# Fitting a minibinder to a bacterial DUF1871 protein

A surface that mixes charged and oily groups asks two things of a binder. Its carboxylates need new partners if they are to give up their water, while the nonpolar side chains beside them are best covered closely. The target here, a bacterial DUF1871 family protein, poses both problems within a few turns of helix. Every structure and outcome described is a computational prediction, and none comes from a laboratory measurement.

The target sequence: MPIPAKQIENVIHILTQWNPLGDKASTVHDLDNYKTEAIDILFHIDLGGPRNNPARVIQDVLNQAFDLELSIDDCLDAAGKIKNILN

The starting design, a helical minibinder of 66 residues: SEVYEAAAEAARAIQEPPERLERALERLERIFRRGRGDPGFFVELRRAFPSPEDYRRVLRALLEAQ

In silico complex, binder last:
Amino acid sequence: MPIPAKQIENVIHILTQWNPLGDKASTVHDLDNYKTEAIDILFHIDLGGPRNNPARVIQDVLNQAFDLELSIDDCLDAAGKIKNILN
Amino acid sequence: SEVYEAAAEAARAIQEPPERLERALERLERIFRRGRGDPGFFVELRRAFPSPEDYRRVLRALLEAQ
Repeated sequence: MPIPAKQIENVIHILTQWNPLGDKASTVHDLDNYKTEAIDILFHIDLGGPRNNPARVIQDVLNQAFDLELSIDDCLDAAGKIKNILN
Repeated sequence: SEVYEAAAEAARAIQEPPERLERALERLERIFRRGRGDPGFFVELRRAFPSPEDYRRVLRALLEAQ
């Protein structure tokens, strides 16, 4: 089953407003408002089932994609917003 | 691991003509479909790429194929 386009757009909006890259966002080739990361986050949350920690998924996805050093605490606000989309 | 070996081939194929990369991506897509729900897939995928940019390119292609 494909991930619903509405969920992808909602997570894109959350990541864009948060903008964890800050000023560096303009240097990333084809960032496309974090679309790749939004899809990646939604896949990992879906795959992980009840053991899944959305903040940990966000942390891992963004740190892997951009070589960032986000902590779990840095990701808590976005995680809460994403959980609300999925309810 | 099968995921790591397929991802390493995709990483090598980035520097080659597009046909090699296309074949490597098709292999990864087959593995991804078979292993959907495998928590280690994306960890192994990331490990195969020296740069985040190449990782994101391949990841985007896989995700868009779904």

On the target, one helical stretch presents Thr36, Glu37, Ile39, Asp40, Phe43, His44 and Leu47, and another supplies Gln64, Ala65 and Phe66. Loops contribute Val28 through Leu31, as well as Asp67. The binder initially meets this surface with its third and fourth helices.

Each candidate is made from the working design, meaning the best design so far, and is compared with it.

## Phe32Trp

The first candidate enlarges Phe32, in the binder's second helix, to tryptophan. The phenylalanine has no consistent contact with the target in the starting design.

The change is expected to reduce affinity. The binder can no longer be placed reliably, and the contacts do not explain why. The starting design stays.

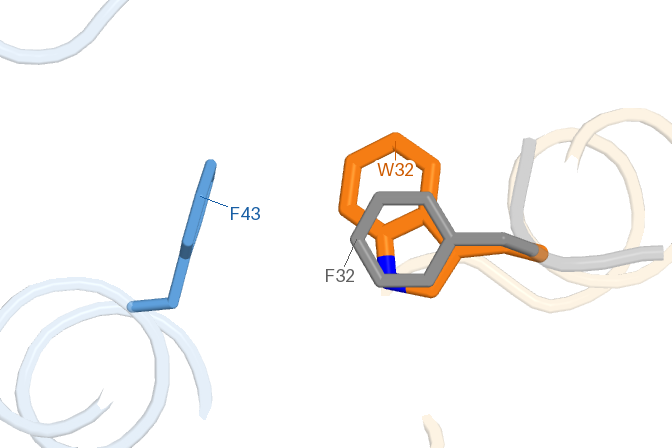
Phe32Trp overlaid on the earlier pose near target Phe43, with the old side chain in gray, the new one in orange and the target in blue. Dashes in these pictures mark polar contacts in a single prediction; the discussion ignores those that don't recur across predictions.

## Arg56Trp

Arg56, in the binder's fourth helix, forms a salt bridge with target Glu37 and rests against target Ala65 and Phe66. Here it becomes tryptophan.

This is predicted to destabilize the complex, and no dependable binding arrangement emerges. Tryptophan offers ample nonpolar surface, but it probably cannot make up for the lost charge pair.

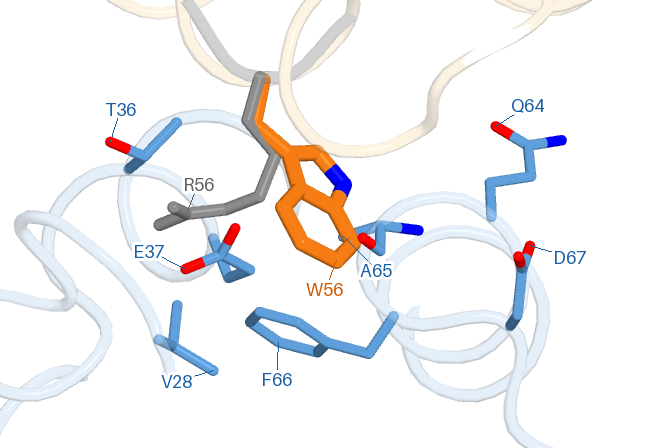
Arg56Trp superimposed on the earlier pose, with target Glu37, Ala65 and Phe66.

## Leu63Asn

Farther along the fourth helix, binder Leu63 lies against target Ile39, Asp40 and Phe43. This candidate substitutes asparagine, which is similar in size but polar.

The predicted effect is negative, and the binder's position becomes uncertain. An amide likely suits this largely oily patch poorly, since it must shed water with little prospect of hydrogen bonds in return.

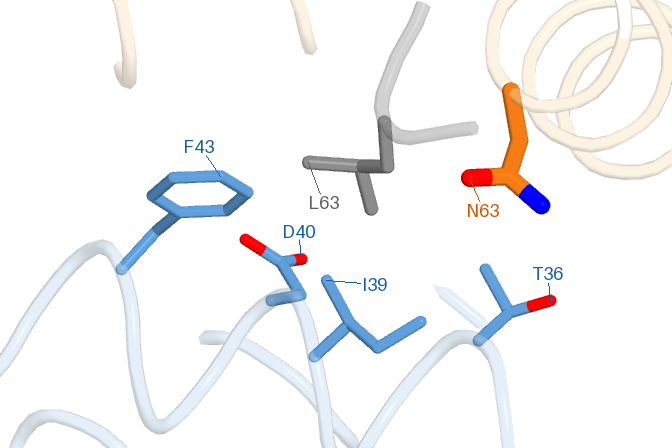
Leu63Asn laid over the earlier pose, beside target Ile39, Asp40 and Phe43.

## Leu59Lys

Binder Leu59, also in the fourth helix, touches target Thr36. Lysine puts a longer, positively charged side chain in its place.

The change is expected to enhance affinity. Lys59 keeps the contact with target Thr36, lies along Asp40 and forms salt bridges with Glu37 and Asp40. Elsewhere, binder Tyr55 comes into contact with target Gln64. Lysine's hydrocarbon stem probably does the leucine's job while its tip satisfies the nearby acids. Leu59Lys joins the working design.

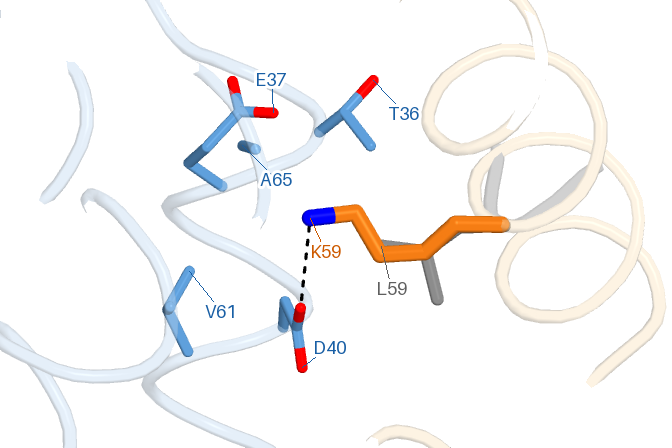
Leu59Lys with target Thr36, Glu37 and Asp40.

## Pro52Asn

Pro52 sits early in the binder's fourth helix, against target Asp67. This candidate makes it asparagine.

The predicted effect is about neutral. Asn52 hydrogen-bonds to target Asp67 and touches Ala65, while binder Tyr55 loses its contact with target Gln64. The gains and losses may simply cancel, so a new hydrogen bond need not mean a better design. The working design keeps proline.

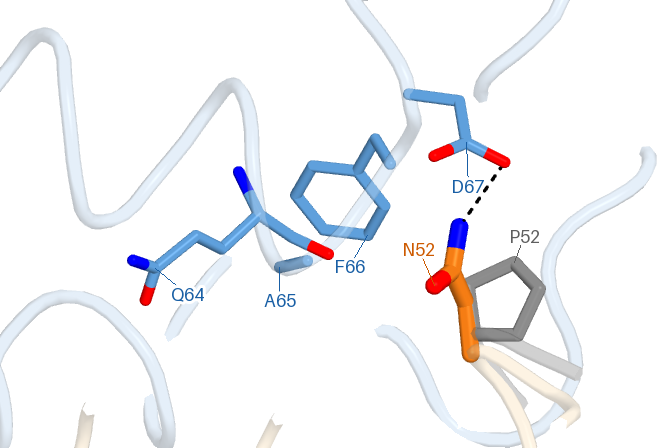
Pro52Asn alongside target Gln64, Ala65, Phe66 and Asp67.

## Arg56Met

In the working design, binder Arg56 hydrogen-bonds to the backbone of target His29, in addition to its contacts with Glu37, Ala65 and Phe66. Methionine offers a flexible, uncharged replacement.

Affinity is expected to fall sharply, and the candidate has no well-defined placement. Methionine could plausibly cover nonpolar surface, but it can supply neither the salt bridge nor the bond to the backbone.

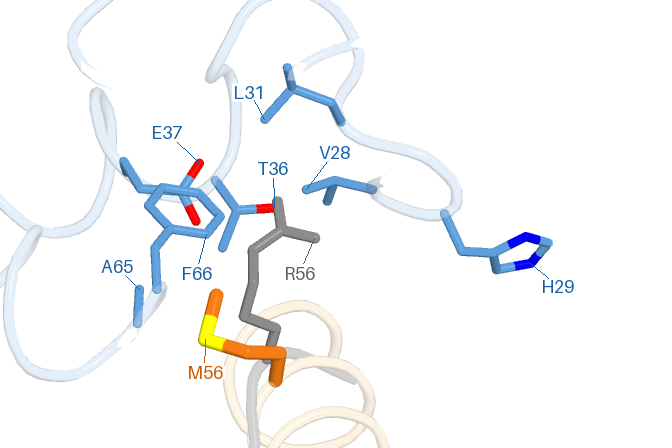
Arg56Met among target His29, Glu37, Ala65 and Phe66.

## Lys59Ala

Binder Lys59 pairs with target Glu37 and Asp40 and touches Thr36. Alanine trims it to a methyl group.

This is predicted to destabilize the complex greatly, leaving no trustworthy model of the interface. The likely cause is the loss of both the charge and the stem that lay against the target helix.

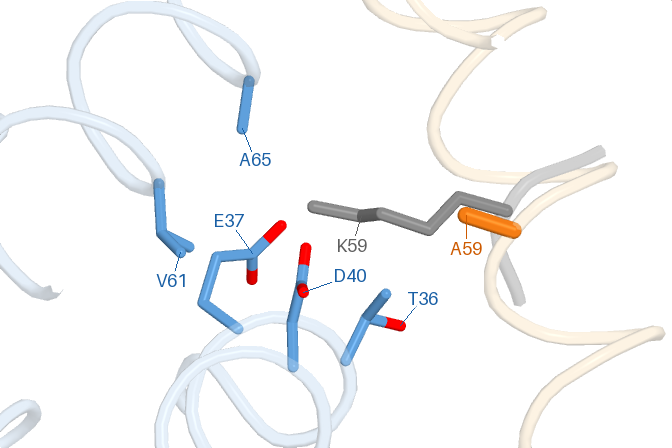
Lys59Ala opposite target Thr36, Glu37 and Asp40.

## Arg56Lys

This candidate exchanges binder Arg56 for lysine, preserving the positive charge at the position that links target Glu37 and the His29 backbone.

The swap is expected to hurt badly, and the binding mode is unresolved. Charge alone appears insufficient. Arginine reaches farther, and its flat guanidinium group can donate hydrogen bonds across a wider span, which may let it serve the acid and the backbone together.

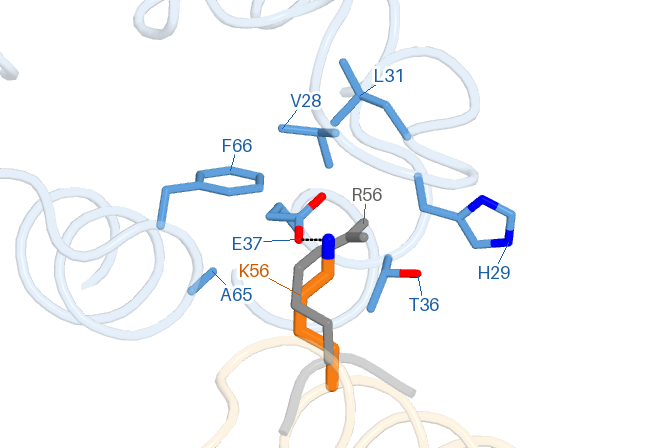
Arg56Lys near target His29, Glu37, Ala65 and Phe66.

## Phe32Ile and Lys59Glu

Binder Phe32, which touches target Phe43 in the working design, becomes isoleucine. At the same time binder Lys59, the partner of target Glu37 and Asp40, becomes glutamate.

The predicted effect is strongly negative, with no reliable fit to the target. Repulsion between the new glutamate and the target's acids is a plausible cause, although this candidate cannot separate it from the loss of the ring.

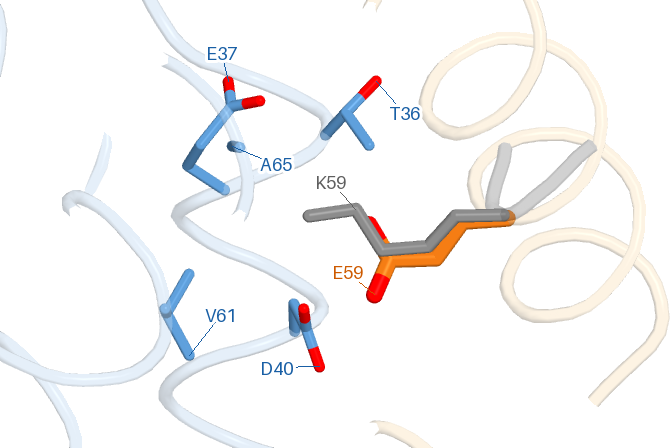
The Lys59Glu change, with target Thr36, Glu37 and Asp40.

## Arg46Asp

From the binder's third helix, Arg46 forms a salt bridge with target Asp67, lies against target Gln64 and hydrogen-bonds to its backbone. Aspartate shortens the side chain and reverses its charge.

The change is expected to reduce affinity, and the binder's orientation is left in doubt. Aspartate cannot donate the same hydrogen bond, and it probably repels target Asp67.

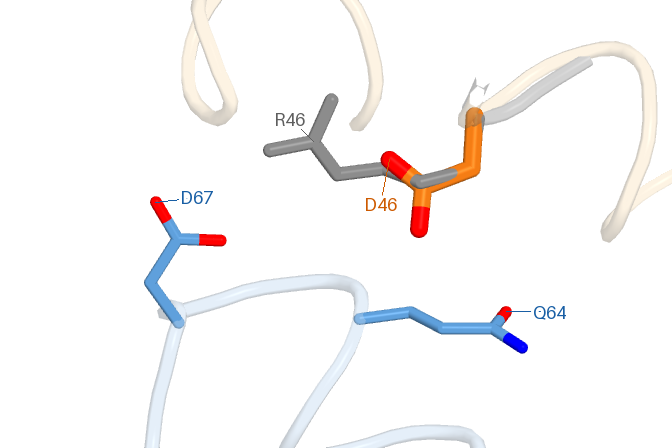
Arg46Asp overlaid on the earlier pose, with target Gln64 and Asp67.

## Arg56Asn

Asparagine now takes the place of binder Arg56, bringing a small neutral amide to the position that contacts target His29, Glu37, Ala65 and Phe66.

A large destabilization is predicted, and no clear arrangement results. Asparagine can donate hydrogen bonds but has neither the length nor the charge. Together with tryptophan, methionine and lysine, it suggests that this site needs arginine's whole combination of reach, charge and bonding geometry.

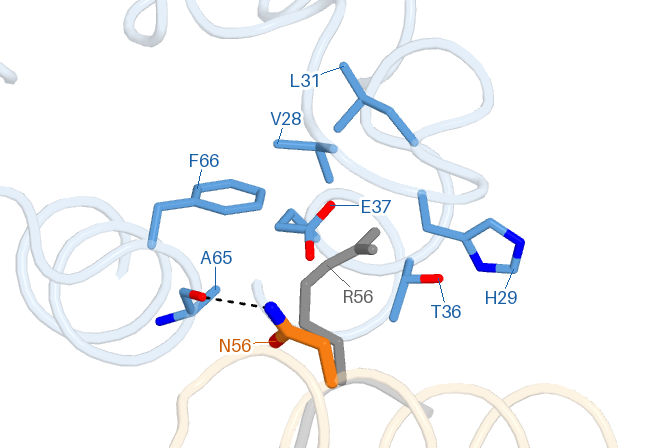
Arg56Asn with target His29, Glu37, Ala65 and Phe66 around it.

## Phe32Asn and Arg60Met

Binder Phe32, next to target Phe43, becomes asparagine. Binder Arg60, a fourth-helix residue that only grazes target Asp30 and Thr36, becomes methionine.

Together the changes are expected to hurt, and the interface cannot be modelled with confidence. Losing an aromatic contact or losing a positive charge near an acidic surface could each be responsible.

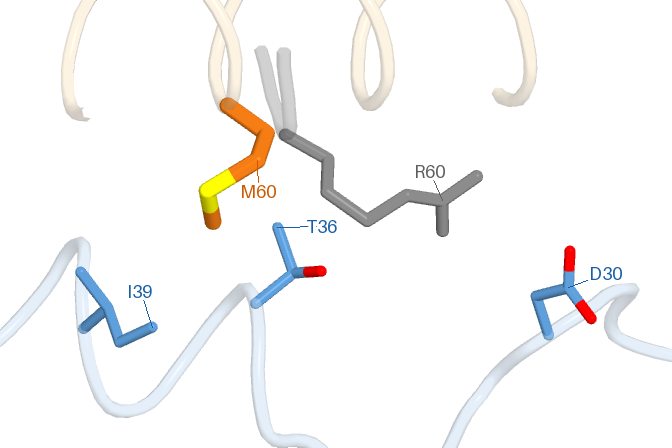
The Arg60Met change beside target Asp30, Thr36 and Ile39.

## Phe42Gln

Phe42, in the binder's third helix, leans on target His44. This candidate replaces the ring with glutamine.

The change is expected to enhance affinity substantially. Gln42 hydrogen-bonds to target His44, and binder Arg36 gains a contact with target Leu47. Binder Lys59 loses its salt bridge to target Glu37 and its close fit against Thr36 and Asp40, though it stays paired with the charge of Asp40.

Histidine is polar as well as aromatic, and this one seems better served by a hydrogen-bonding partner than by a phenyl ring. Phe42Gln is carried forward with Leu59Lys.

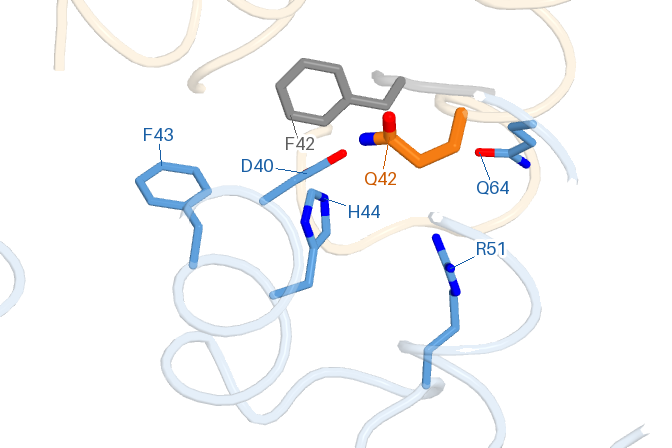
Phe42Gln with target His44 and the nearby Asp40, Phe43 and Gln64.

## Phe32Ile

Binder Phe32 still rests against target Phe43. This time isoleucine replaces it with no accompanying change.

The predicted effect is strongly negative. Ile32 makes no lasting contact with the target. Being hydrophobic is apparently not enough, as the shorter, branched side chain probably cannot span the gap to target Phe43.

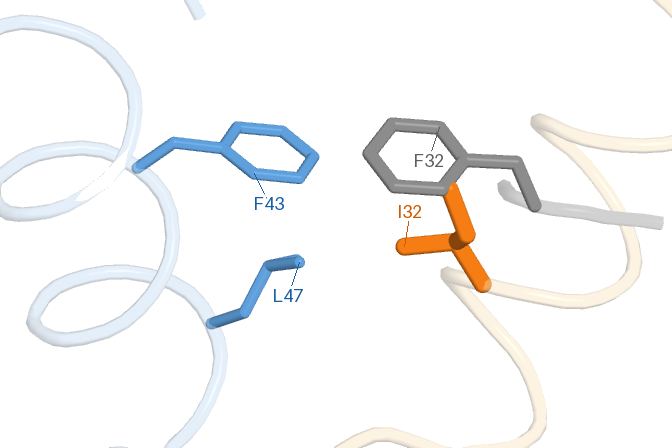
Phe32Ile near target Phe43 and Leu47.

## Ala13Val and Phe32Trp

Ala13, in the binder's first helix and without a regular target contact, becomes valine. Binder Phe32, against target Phe43, becomes tryptophan.

The pair is predicted to stabilize the complex. Val13 stays off the interface, while Trp32 covers target Phe43 and His44. The backbone of binder Gly37 now hydrogen-bonds to that histidine, binder Gln42 nestles against it, and binder Glu53 meets target His29.

Phe32Trp alone is unfavorable in the starting design, so context seems to matter. The changes at binder positions 42 and 59 may position the larger ring usefully, or Val13 may adjust the binder's own packing. Neither new change can take sole credit, and both enter the working design.

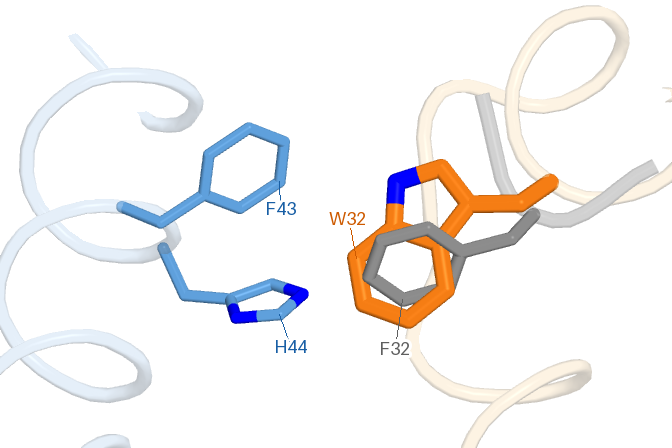
The Phe32Trp change with target Phe43 and His44.

## Lys59Asn

Binder Lys59 now lies along target Asp40 and forms a salt bridge with it. This candidate substitutes asparagine.

The change is expected to reduce affinity markedly. Asn59 hydrogen-bonds to target Asp40, and binder Pro52 and Arg60 settle against target Asp67 and Thr36, respectively. However, target His44 loses its contact with binder Trp32 and its hydrogen bonds to binder Gly37 and Gln42. A short neutral group seems a poor substitute for the charge pair, and it may shift the binder enough to disturb another part of the interface.

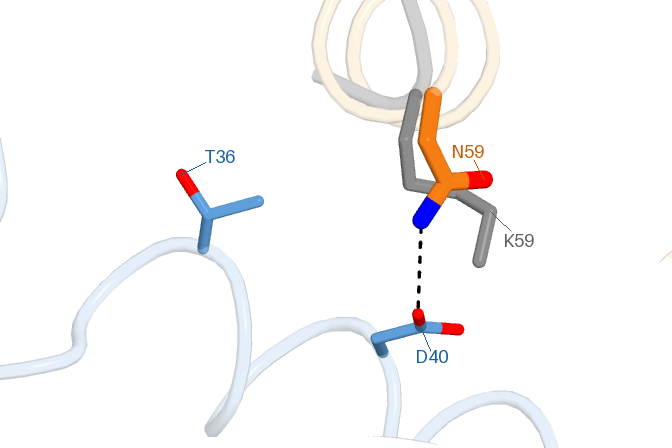
Lys59Asn facing target Thr36 and Asp40.

## Arg60Asp

In the working design, binder Arg60 hydrogen-bonds to target Thr36. Here it becomes aspartate.

This is predicted to destabilize the complex severely, and the binder finds no convincing position. Aspartate is probably too short to keep the bond, and it brings negative charge toward target Asp30.

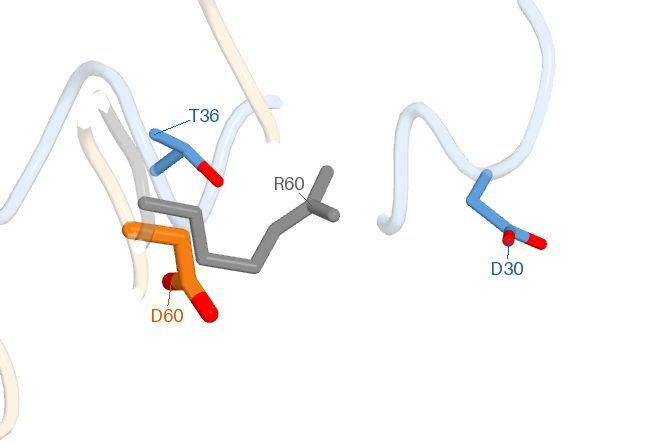
Arg60Asp with target Asp30 and Thr36.

## Gln42Asn and Lys59Glu

Binder Gln42, which touches and hydrogen-bonds to target His44, is shortened to asparagine. Binder Lys59, paired with target Asp40, becomes glutamate.

The combination is expected to hurt greatly, and its geometry is uncertain. The shorter amide may fall short of the histidine and the glutamate may repel the aspartate, but their separate contributions are unknown.

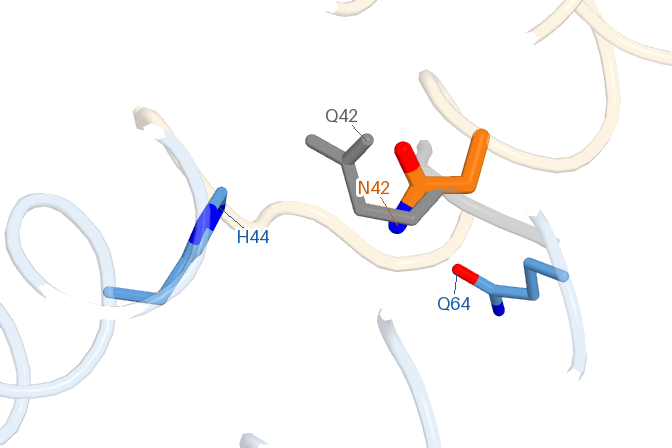
The Gln42Asn change superimposed on the earlier pose, with target His44 and Gln64.

## Arg46Tyr and Gln66Trp

Tyrosine replaces binder Arg46, the partner of target Gln64 and Asp67. Tryptophan replaces Gln66, which sits at the binder's tail and touches target Phe43.

A steep drop in affinity is expected, with no reliable picture of the new contacts. Tyrosine cannot keep the salt bridge, and tryptophan may crowd the tail. Either or both could account for the result.

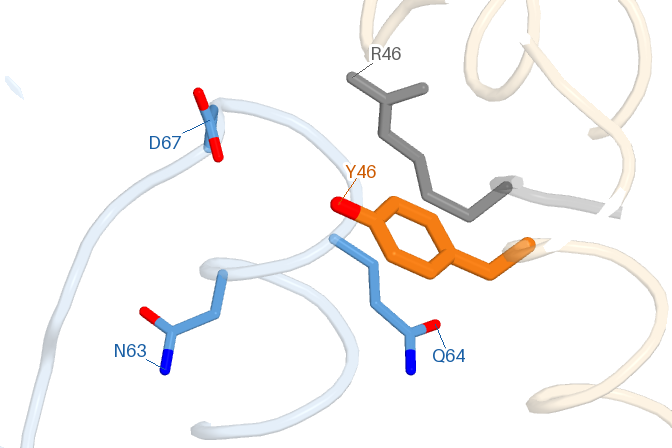
The Arg46Tyr change near target Asn63, Gln64 and Asp67.

## The final design

The best design overall carries Ala13Val, Phe32Trp, Phe42Gln and Leu59Lys. It is predicted to form a much more stable complex than the starting design, and its interface is modelled with confidence.

Its sequence: SEVYEAAAEAARVIQEPPERLERALERLERIWRRGRGDPGFQVELRRAFPSPEDYRRVKRALLEAQ

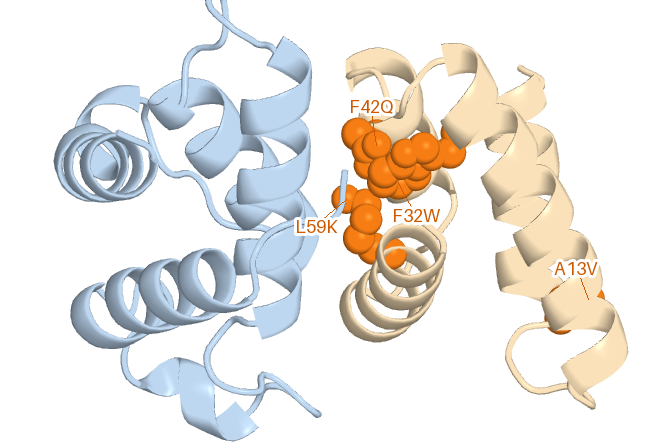
The whole final complex, with the target in pale blue, the binder in pale orange and the side chains that differ from the start as orange spheres.

## What this target wants from a binder

The predictions favor long, positively charged side chains facing the target's acids. Binder position 56 calls for arginine, which joins target Glu37 to the His29 backbone while covering Ala65 and Phe66. Lysine is the favored residue at binder position 59, opposite target Asp40. Binder Arg46, at target Gln64 and Asp67, and binder Arg60, at target Thr36, also look worth keeping, though no conservative replacement is tested for either.

Around target Phe43 and His44, the predictions favor aromatic cover combined with hydrogen bonding. Glutamine suits binder position 42, where it engages the histidine alongside the backbone of binder Gly37. Binder position 32 prefers an aromatic ring, with tryptophan favored only in the company of the other retained changes. Binder Leu63 supplies a nonpolar partner for target Ile39 and Phe43.

The models argue against acidic residues at binder positions 46 and 60, and probably at 59, where glutamate appears only in paired changes. They also disfavor short neutral side chains at 59, a small polar one at 63, loss of the ring at 32, and every tested replacement for Arg56, even lysine.